Editing a nanobody against a TraR/DksA family regulator

The target is a TraR/DksA family transcriptional regulator from Gammaproteobacteria: MQPDKIIQFRKQLIALKEDLISVLASTANEIKPVVLDQAAVGRVSRVDAMQIQQMALESSRRRERRLISVEQALKRLEKQIYGICVDCDEDINVHRLEIDPTAIRCIKCAQVLSL

The starting nanobody, numbered sequentially like the target, is: QVQLQESGGGLVAAGGSLRLSCAASGNGYRIAVAGWYRQAPGKERELVASIITKRNTNYADSVKGRFTISRDNAKNTVYLAMASLKPEDTAVYYCAADFYDLGGGPDIVPLYPSYWGQGTQVTVSS

Here is the predicted structure of the unmutated complex.
């Protein structure tokens, strides 16, 4: 992989890491348990509040998983193994890395795991 | 769980060759990173060679050009091909590795070994 592409991906990953940390910190209150007063809240209103909490928890979990992937990609850059598929050892297409700089598998190996 | 088993050690004359194998047991796990270490009597264990990908290998200066580390993902096995062996290569050779779960959740792939084999003796006679 060309050195200017490595610099580009490192900058993208650092920026993404900082964005994810910021969003996780700013939305921490949304994942706290919802306190429901059954005397003041109807059955439908309670279901709606719990559904909103579940969507926030799912979004937070997705962001946490993505942060783990970003941190791993940065470690792979440090080890000079970024852009090499962990399964087959072939180069990951640069276009795939431009779409998802956290990819650790080429498209072929990723499709095998999806099966 | 996952275990490492070294094989291929033995007695060989100086100038000879040996191939060490380190097979990982355990379904659903693949070697993420591996290395060979050696310990001669009265000396500290030292890194001989390490591998993360087929193209990311590292060697101790004392073995460069004579030893080759490689891996076979289908067999979940790491090898150390030793050529031009010298009496000073005499030691117990240990495989060290770590693994990742092929069917697991987040793609966390270790970069440092955490598991050790039992060791295999290599003796090079003059």
């Amino acid at each position: 992989m060309q050195p200017d592409k490595i610099i580009q991906f490192r900058k993208q990953l650092i920026a993404l890491k900082e964005d994810l940390i910021s969003v996780l910190a700013s939305t921490a209150n949304e994942i706290k348990p919802v306190v429901l007063d059954q005397a003041a809240v109807g059955r439908v209103s309670r279901v709606d509040a719990m559904q909103i909490q579940q969507m926030a928890l799912e979004s937070s979990r997705r962001r946490e998983r993505r942060l783990i992937s970003v941190e791993q990609a940065l470690k792979r850059l440090e080890k000079q193994i970024y852009g090499i598929c962990v399964d087959c050892d072939e180069d990951i297409n640069v276009h795939r890395l431009e779409i998802d700089p956290t990819a650790i598998r080429c498209i072929k190996c990723a499709q095998v795991l999806s099966l | 769980q996952v275990q490492l088993q070294e094989s291929g050690g033995g007695l060989v004359a100086a100038g000879g060759s040996l191939r060490l194998s380190c097979a990982a047991s355990g379904n659903g796990y693949r070697i993420a990173v591996a290395g060979w270490y050696r310990q001669a009597p009265g000396k500290e264990r030292e890194l001989v060679a390490s591998i993360i990908t087929k193209r990311n290998t590292n060697y101790a200066d004392s073995v460069k050009g004579r030893f080759t580390i490689s891996r076979d993902n289908a067999k979940n096995t790491v090898y150390l091909a030793m050529a031009s062996l010298k009496p000073e290569d005499t030691a117990v050779y240990y495989c060290a590795a770590d693994f990742y779960d092929l069917g697991g959740g987040p793609d966390i792939v270790p970069l440092y070994p955490s598991y050790w084999g039992q060791g295999t003796q290599v003796t090079v006679s003059s």

Every structure here, and every judgment that binding rises, falls or holds, is computed rather than measured.

Does Y100D/P106T make the starting nanobody a weaker binder? Yes, it is predicted to be weaker, and the starting design remains the incumbent. In CDR3, Y100 rests against target V86 and hydrogen bonds to target D87, while P106 has no lasting contact. An aspartate near D87 could be repelled, but the variant cannot be placed reliably on the target, and neither edit can be singled out.

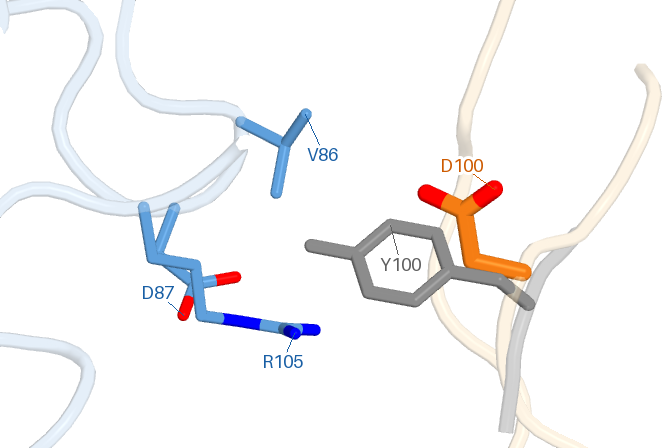
Y100D near target V86, D87 and R105, with the variant laid onto the earlier pose, the old side chain gray, the new one orange and target residues blue. Dashes in these pictures mark polar contacts in a single prediction; a bond that most other predictions lack is treated as absent in the text.

How does P110I rate as a modification? It is most likely highly beneficial, and it becomes the incumbent. The CDR3 proline makes no consistent contact, whereas isoleucine lies against Q72 on a target helix. The pose shifts too: binder R30 gains contacts with target V86 and a salt bridge to target D89, while CDR2 gives up some packing. The gain may owe as much to this reseating as to the new side chain.

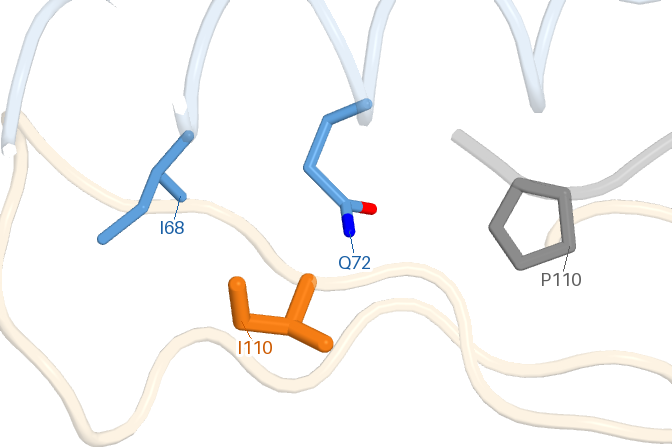
P110I beside target I68 and Q72, with the old binder laid onto the new pose.

How does R55K/L102Y change binding? It boosts predicted binding, and both edits are carried forward. In CDR3, L102 only grazes target V86, but tyrosine packs against it and hydrogen bonds to its backbone and to target D87. In CDR2, R55 only brushes the target's acidic D89, E90 and D91, and lysine holds no contact. The tyrosine, offering both a ring and a hydroxyl, is the likelier contributor, though it is not tested alone.

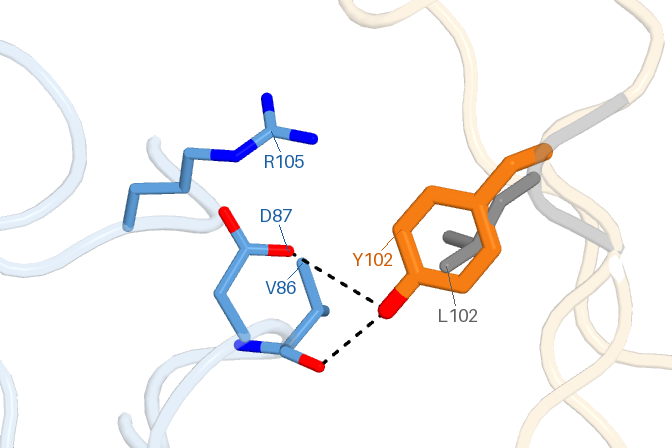
L102Y with target V86, D87 and R105.

If P106G were built, would it beat the incumbent? Probably not; it is predicted to fall far short. In the current pose, binder P106 touches target L113, and its backbone hydrogen bonds to target R105. Glycine keeps neither contact. The neighboring residues rearrange, with binder I108 leaving target I68 and binder V109 losing its backbone bond to target R76. Glycine's flexibility probably lets this stretch of CDR3 slip out of shape.

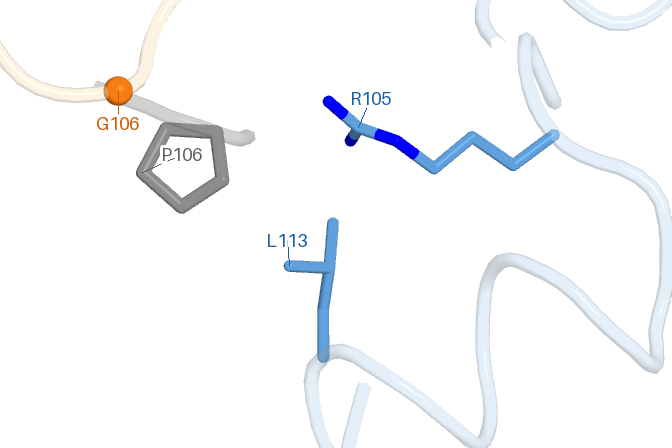
P106G with target R105 and L113.

What is the impact of V33I/P106G on binding strength? Predicted strength decreases sharply, so the incumbent stays. In CDR1, the larger isoleucine turns a glancing contact with target I81 into packing against target K79 and I81. Yet G106 merely skims target R105, and CDR3 rearranges just as it does with P106G alone. The glycine is therefore the probable cause, and it masks whatever V33I may offer.

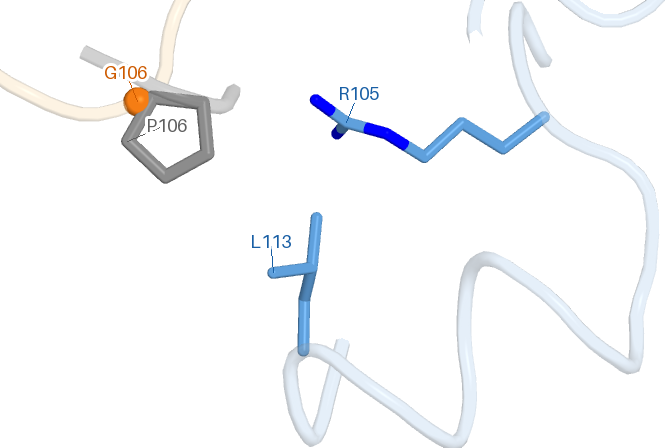
P106G, from the V33I/P106G candidate, with target R105 and L113.

Is Y102L/I108G better than the incumbent, worse or the same? It is predicted to be worse and is set aside. Returning to leucine at 102 gives up the tyrosine's hold on target V86 and D87. Glycine at 108 removes the side chain that lay against R65 and I68 on the target helix. Each edit empties a separate patch of the interface, so either or both could explain the loss.

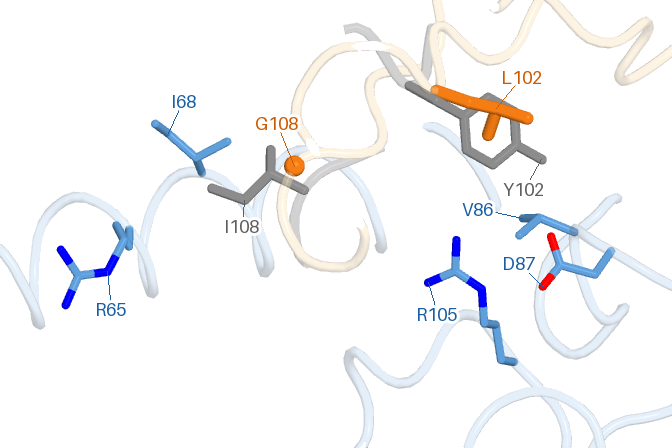
Y102L/I108G with target R65, I68, V86, D87 and R105.

Does G104L/P106G make the incumbent a weaker binder? Yes, much weaker by prediction, and it is dropped. Binder position 104 in CDR3 has no stable contact as either glycine or leucine. G106 again loses target R105 and L113, and the same rearrangement follows along the loop. Moving the glycine two places along evidently does not preserve the loop's fit, and the result says little about L104 itself.

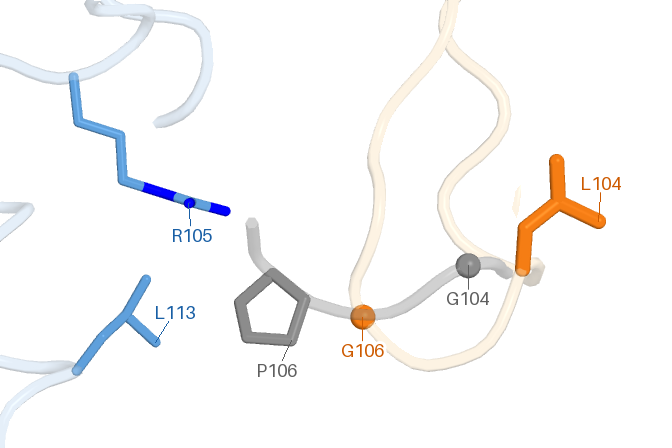
G104L/P106G with target R105 and L113.

How does V33I/G104L rate? It is most likely beneficial, and it becomes the incumbent. Binder I33 reaches target K79 and I81, where valine hardly reached I81, and binder L104 lightly touches target R65. Binder L111 also gains a backbone hydrogen bond to target K75. Better nonpolar filling at 33 and a less flexible backbone at 104 are both plausible reasons. Each edit appeared earlier alongside P106G, which seems to have hidden their joint value.

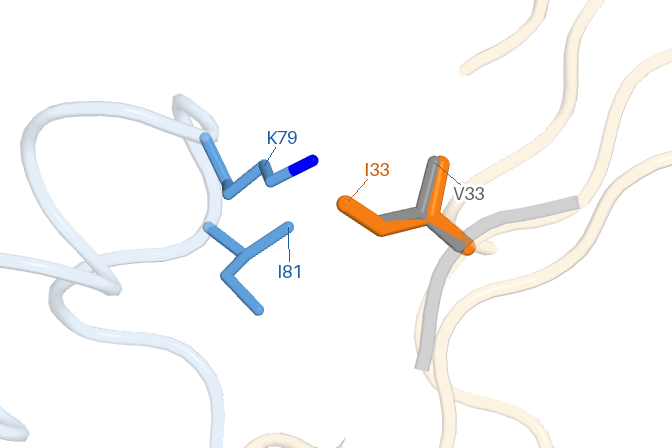
V33I with target K79 and I81.

Briefly, what does L111W do to binding? It severely erodes predicted binding, so leucine stays. L111 in CDR3 nestles against target K75, K79 and I81, while its backbone hydrogen bonds to target Q72 and K75. With tryptophan, no dependable binding arrangement emerges. The likely reading is that this site suits a compact aliphatic side chain and has no room for a large, rigid ring.

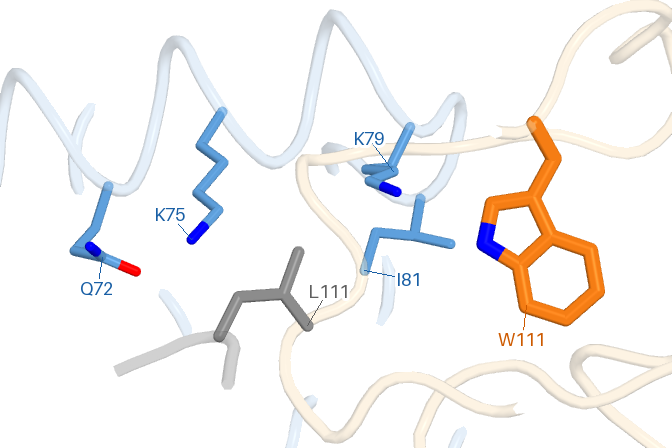
L111W with target Q72, K75, K79 and I81, the variant laid onto the earlier pose.

Would Y100V/D107E, if built, beat the incumbent? Probably not; it is expected to fall well short. Binder Y100 spans target I81 and V86, whereas the shorter valine only brushes target R76. Binder D107 has faint contacts with target R65, S69 and I104, and glutamate reaches target L115 instead. Losing the ring's nonpolar cover seems the likelier cost, though the two edits are not separated.

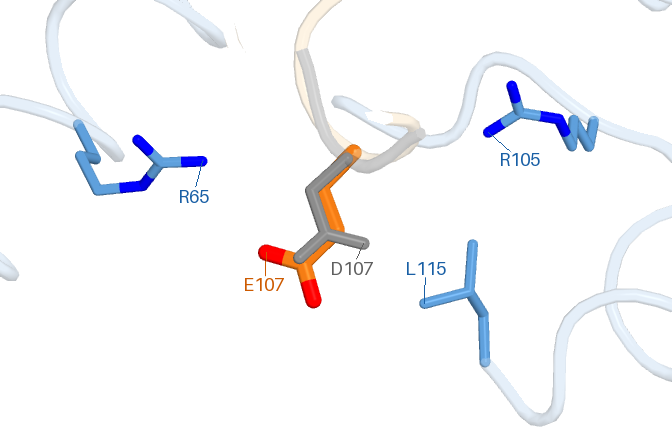
D107E with target R65, R105 and L115.

What impact does Y100F/P113I have? Predicted binding strength is essentially unaffected, and the incumbent is kept. Phenylalanine covers target I81 and V86 as tyrosine does, which suggests that in this pose the ring matters more than the hydroxyl. At binder position 113, late in CDR3, isoleucine firms up a slight contact with target K75, with no evident net benefit.

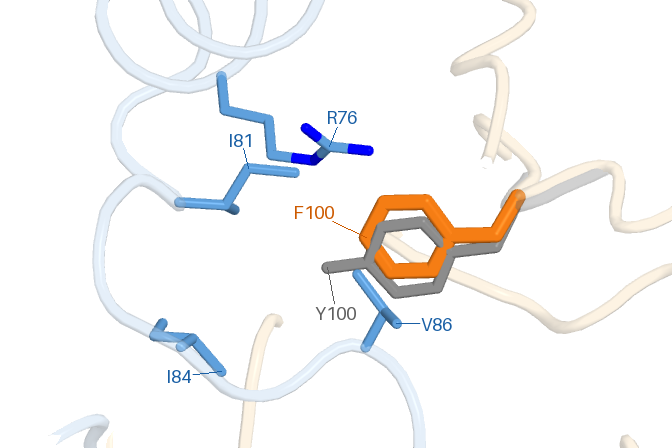
Y100F with target R76, I81, I84 and V86.

Is T53S/K54G better, worse or the same? It is predicted to be about the same, and neither edit is kept. In CDR2, T53 sits against target I84 and D89, while serine, a methyl group smaller, only skims D89. Position 54 has no persistent contact as lysine or glycine. This edge of the interface appears to contribute little.

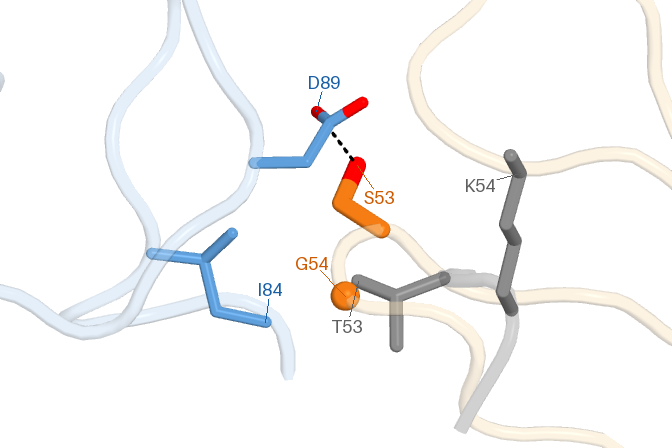
T53S/K54G with target I84 and D89.

Does I108L/L111R weaken the incumbent's binding? Yes, the predicted loss is large, and the incumbent stands. Binder residue 108 leaves target R65 and I68 for target V86, and R111 retains none of the leucine's contacts. Binder V109 and I110 are displaced as well. A long, positive arginine is plausibly ill suited to a site flanked by the target's K75 and K79, although the altered branching at 108 may share the blame.

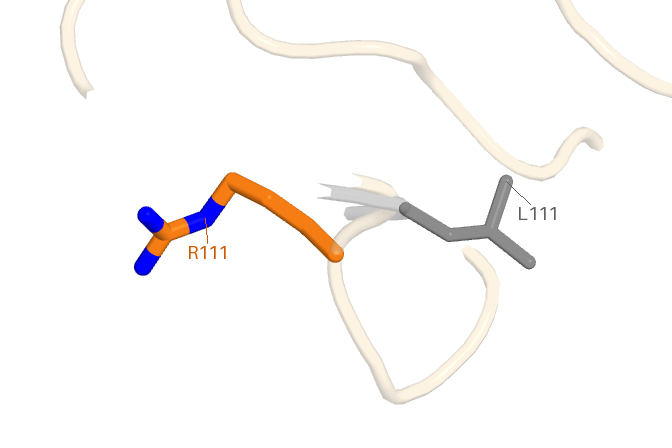
L111R, with the old binder laid onto the new pose and no target residue close enough to be drawn.

How does R30K/I108V rate? It is most likely neutral and is not carried forward. In CDR1, lysine preserves the arginine's hydrogen bond to the target V86 backbone and its salt bridge to target D89, and adds packing against V86. Valine at 108 keeps target I68 but loses target R65. Two backbone bonds from CDR3 to the helix also disappear, so small gains and losses may cancel.

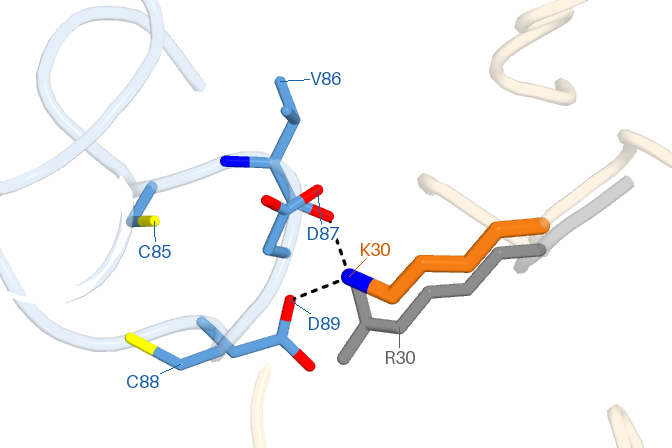
R30K with target C85, V86, D87, C88 and D89.

In short, how does I52T/P106T change binding? It erodes predicted binding badly, and both edits are discarded. I52T puts a polar group where CDR2 meets the nonpolar target I81, and P106T replaces the proline next to target R105 and L113. The variant finds no trustworthy placement, so contacts cannot apportion the loss. Y100D/P106T could not be placed either, which casts suspicion on the threonine at 106 without isolating it.

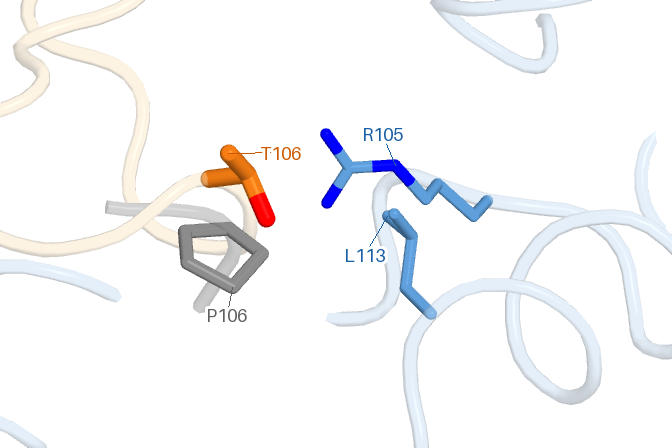
P106T with target R105 and L113.

Assuming T53S/P106A were built, would it beat the incumbent? Probably not; the two are predicted to be even, so the incumbent remains. Binder S53 again has only a light touch on target D89. Binder A106 loses the packing against target L113 but keeps the backbone hydrogen bond to target R105. Neither proline nor the L113 contact seems essential, then. Alanine probably restrains the backbone enough where glycine does not.

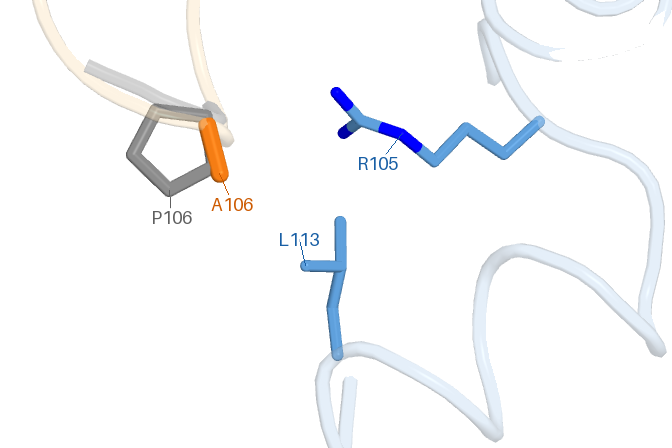
P106A with target R105 and L113.

What does Y102E/P106L do to binding strength? The predicted strength falls steeply, and the candidate is dropped. Binder L106 retains both of the proline's contacts, with target R105 and L113. Binder E102 forms a salt bridge to target R105, but it forfeits the tyrosine's hydrogen bonds and brings a negative charge close to target D87. Binder R30 also loses its salt bridge to target D89. The glutamate is the likelier culprit, as an acid fits poorly beside this acidic loop.

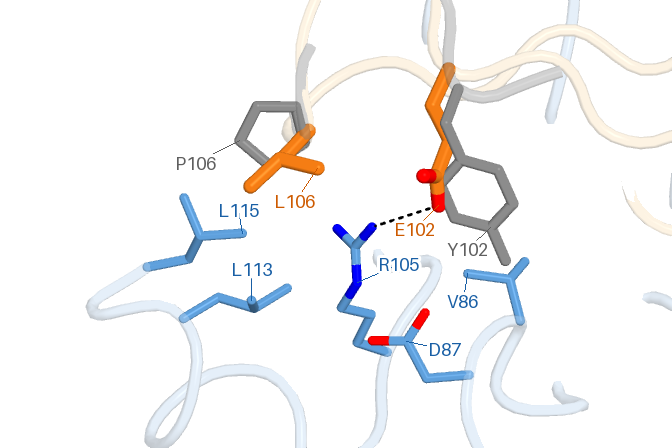
Y102E/P106L with target V86, D87, R105, L113 and L115.

Is T53S by itself better than the incumbent, worse or the same? It is predicted to be about the same, so threonine stays. Serine gives up target I84 and only grazes target D89. Nearby, binder D98 gains packing against target K79 as binder I33 loses it. This result suggests that the serine was not hiding a large effect of K54G or P106A in the earlier pairs.

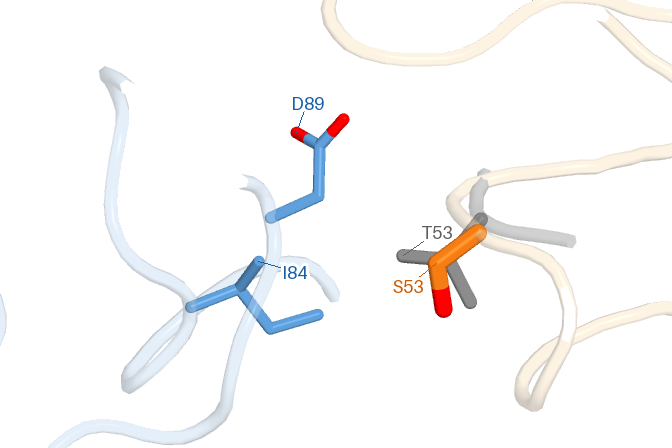
T53S with target I84 and D89.

The best design overall carries V33I/R55K/L102Y/G104L/P110I. It is predicted to bind far better than the start, and its interface is modelled with confidence. Its sequence is: QVQLQESGGGLVAAGGSLRLSCAASGNGYRIAIAGWYRQAPGKERELVASIITKKNTNYADSVKGRFTISRDNAKNTVYLAMASLKPEDTAVYYCAADFYDYGLGPDIVILYPSYWGQGTQVTVSS

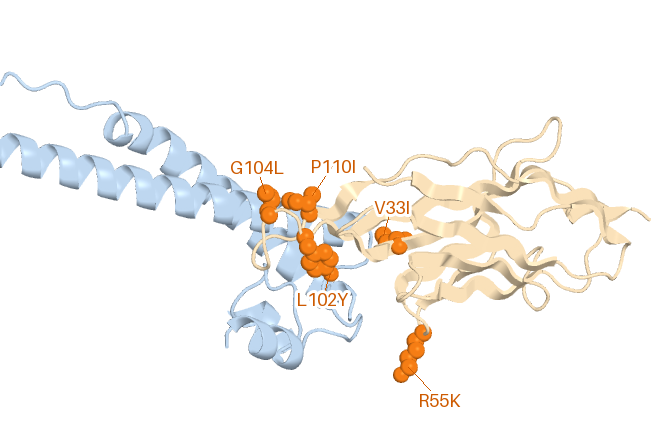
The whole final complex, with the target pale blue, the binder pale orange and the side chains that differ from the start as orange spheres.

Against this target, the predictions favor a CDR3 that lays aliphatic side chains along the helix running from R65 to K79, backed by main-chain hydrogen bonds. That means isoleucine or valine at binder 108 against target I68, V109 beside it, isoleucine at 110 against target Q72, and leucine at 111 against target K75, K79 and I81. Binder I33, I52 and an aromatic ring at 100 complete the nonpolar cover around target I81 and V86. At the target's acidic loop, the predictions favor tyrosine at binder 102 to bond with V86 and D87, and arginine or lysine at binder 30 to pair with D89. Binder 106 is best kept as proline or alanine, holding its backbone to target R105, while 53 and 54 tolerate smaller residues.

The clearest things to avoid are glycine at binder 106 and tryptophan at 111. On the weaker evidence of paired edits, the predictions also disfavor arginine at 111, threonine at 52 or 106, acids at 100 or 102 near target D87, and stripping back the side chains at 100, 102 or 108.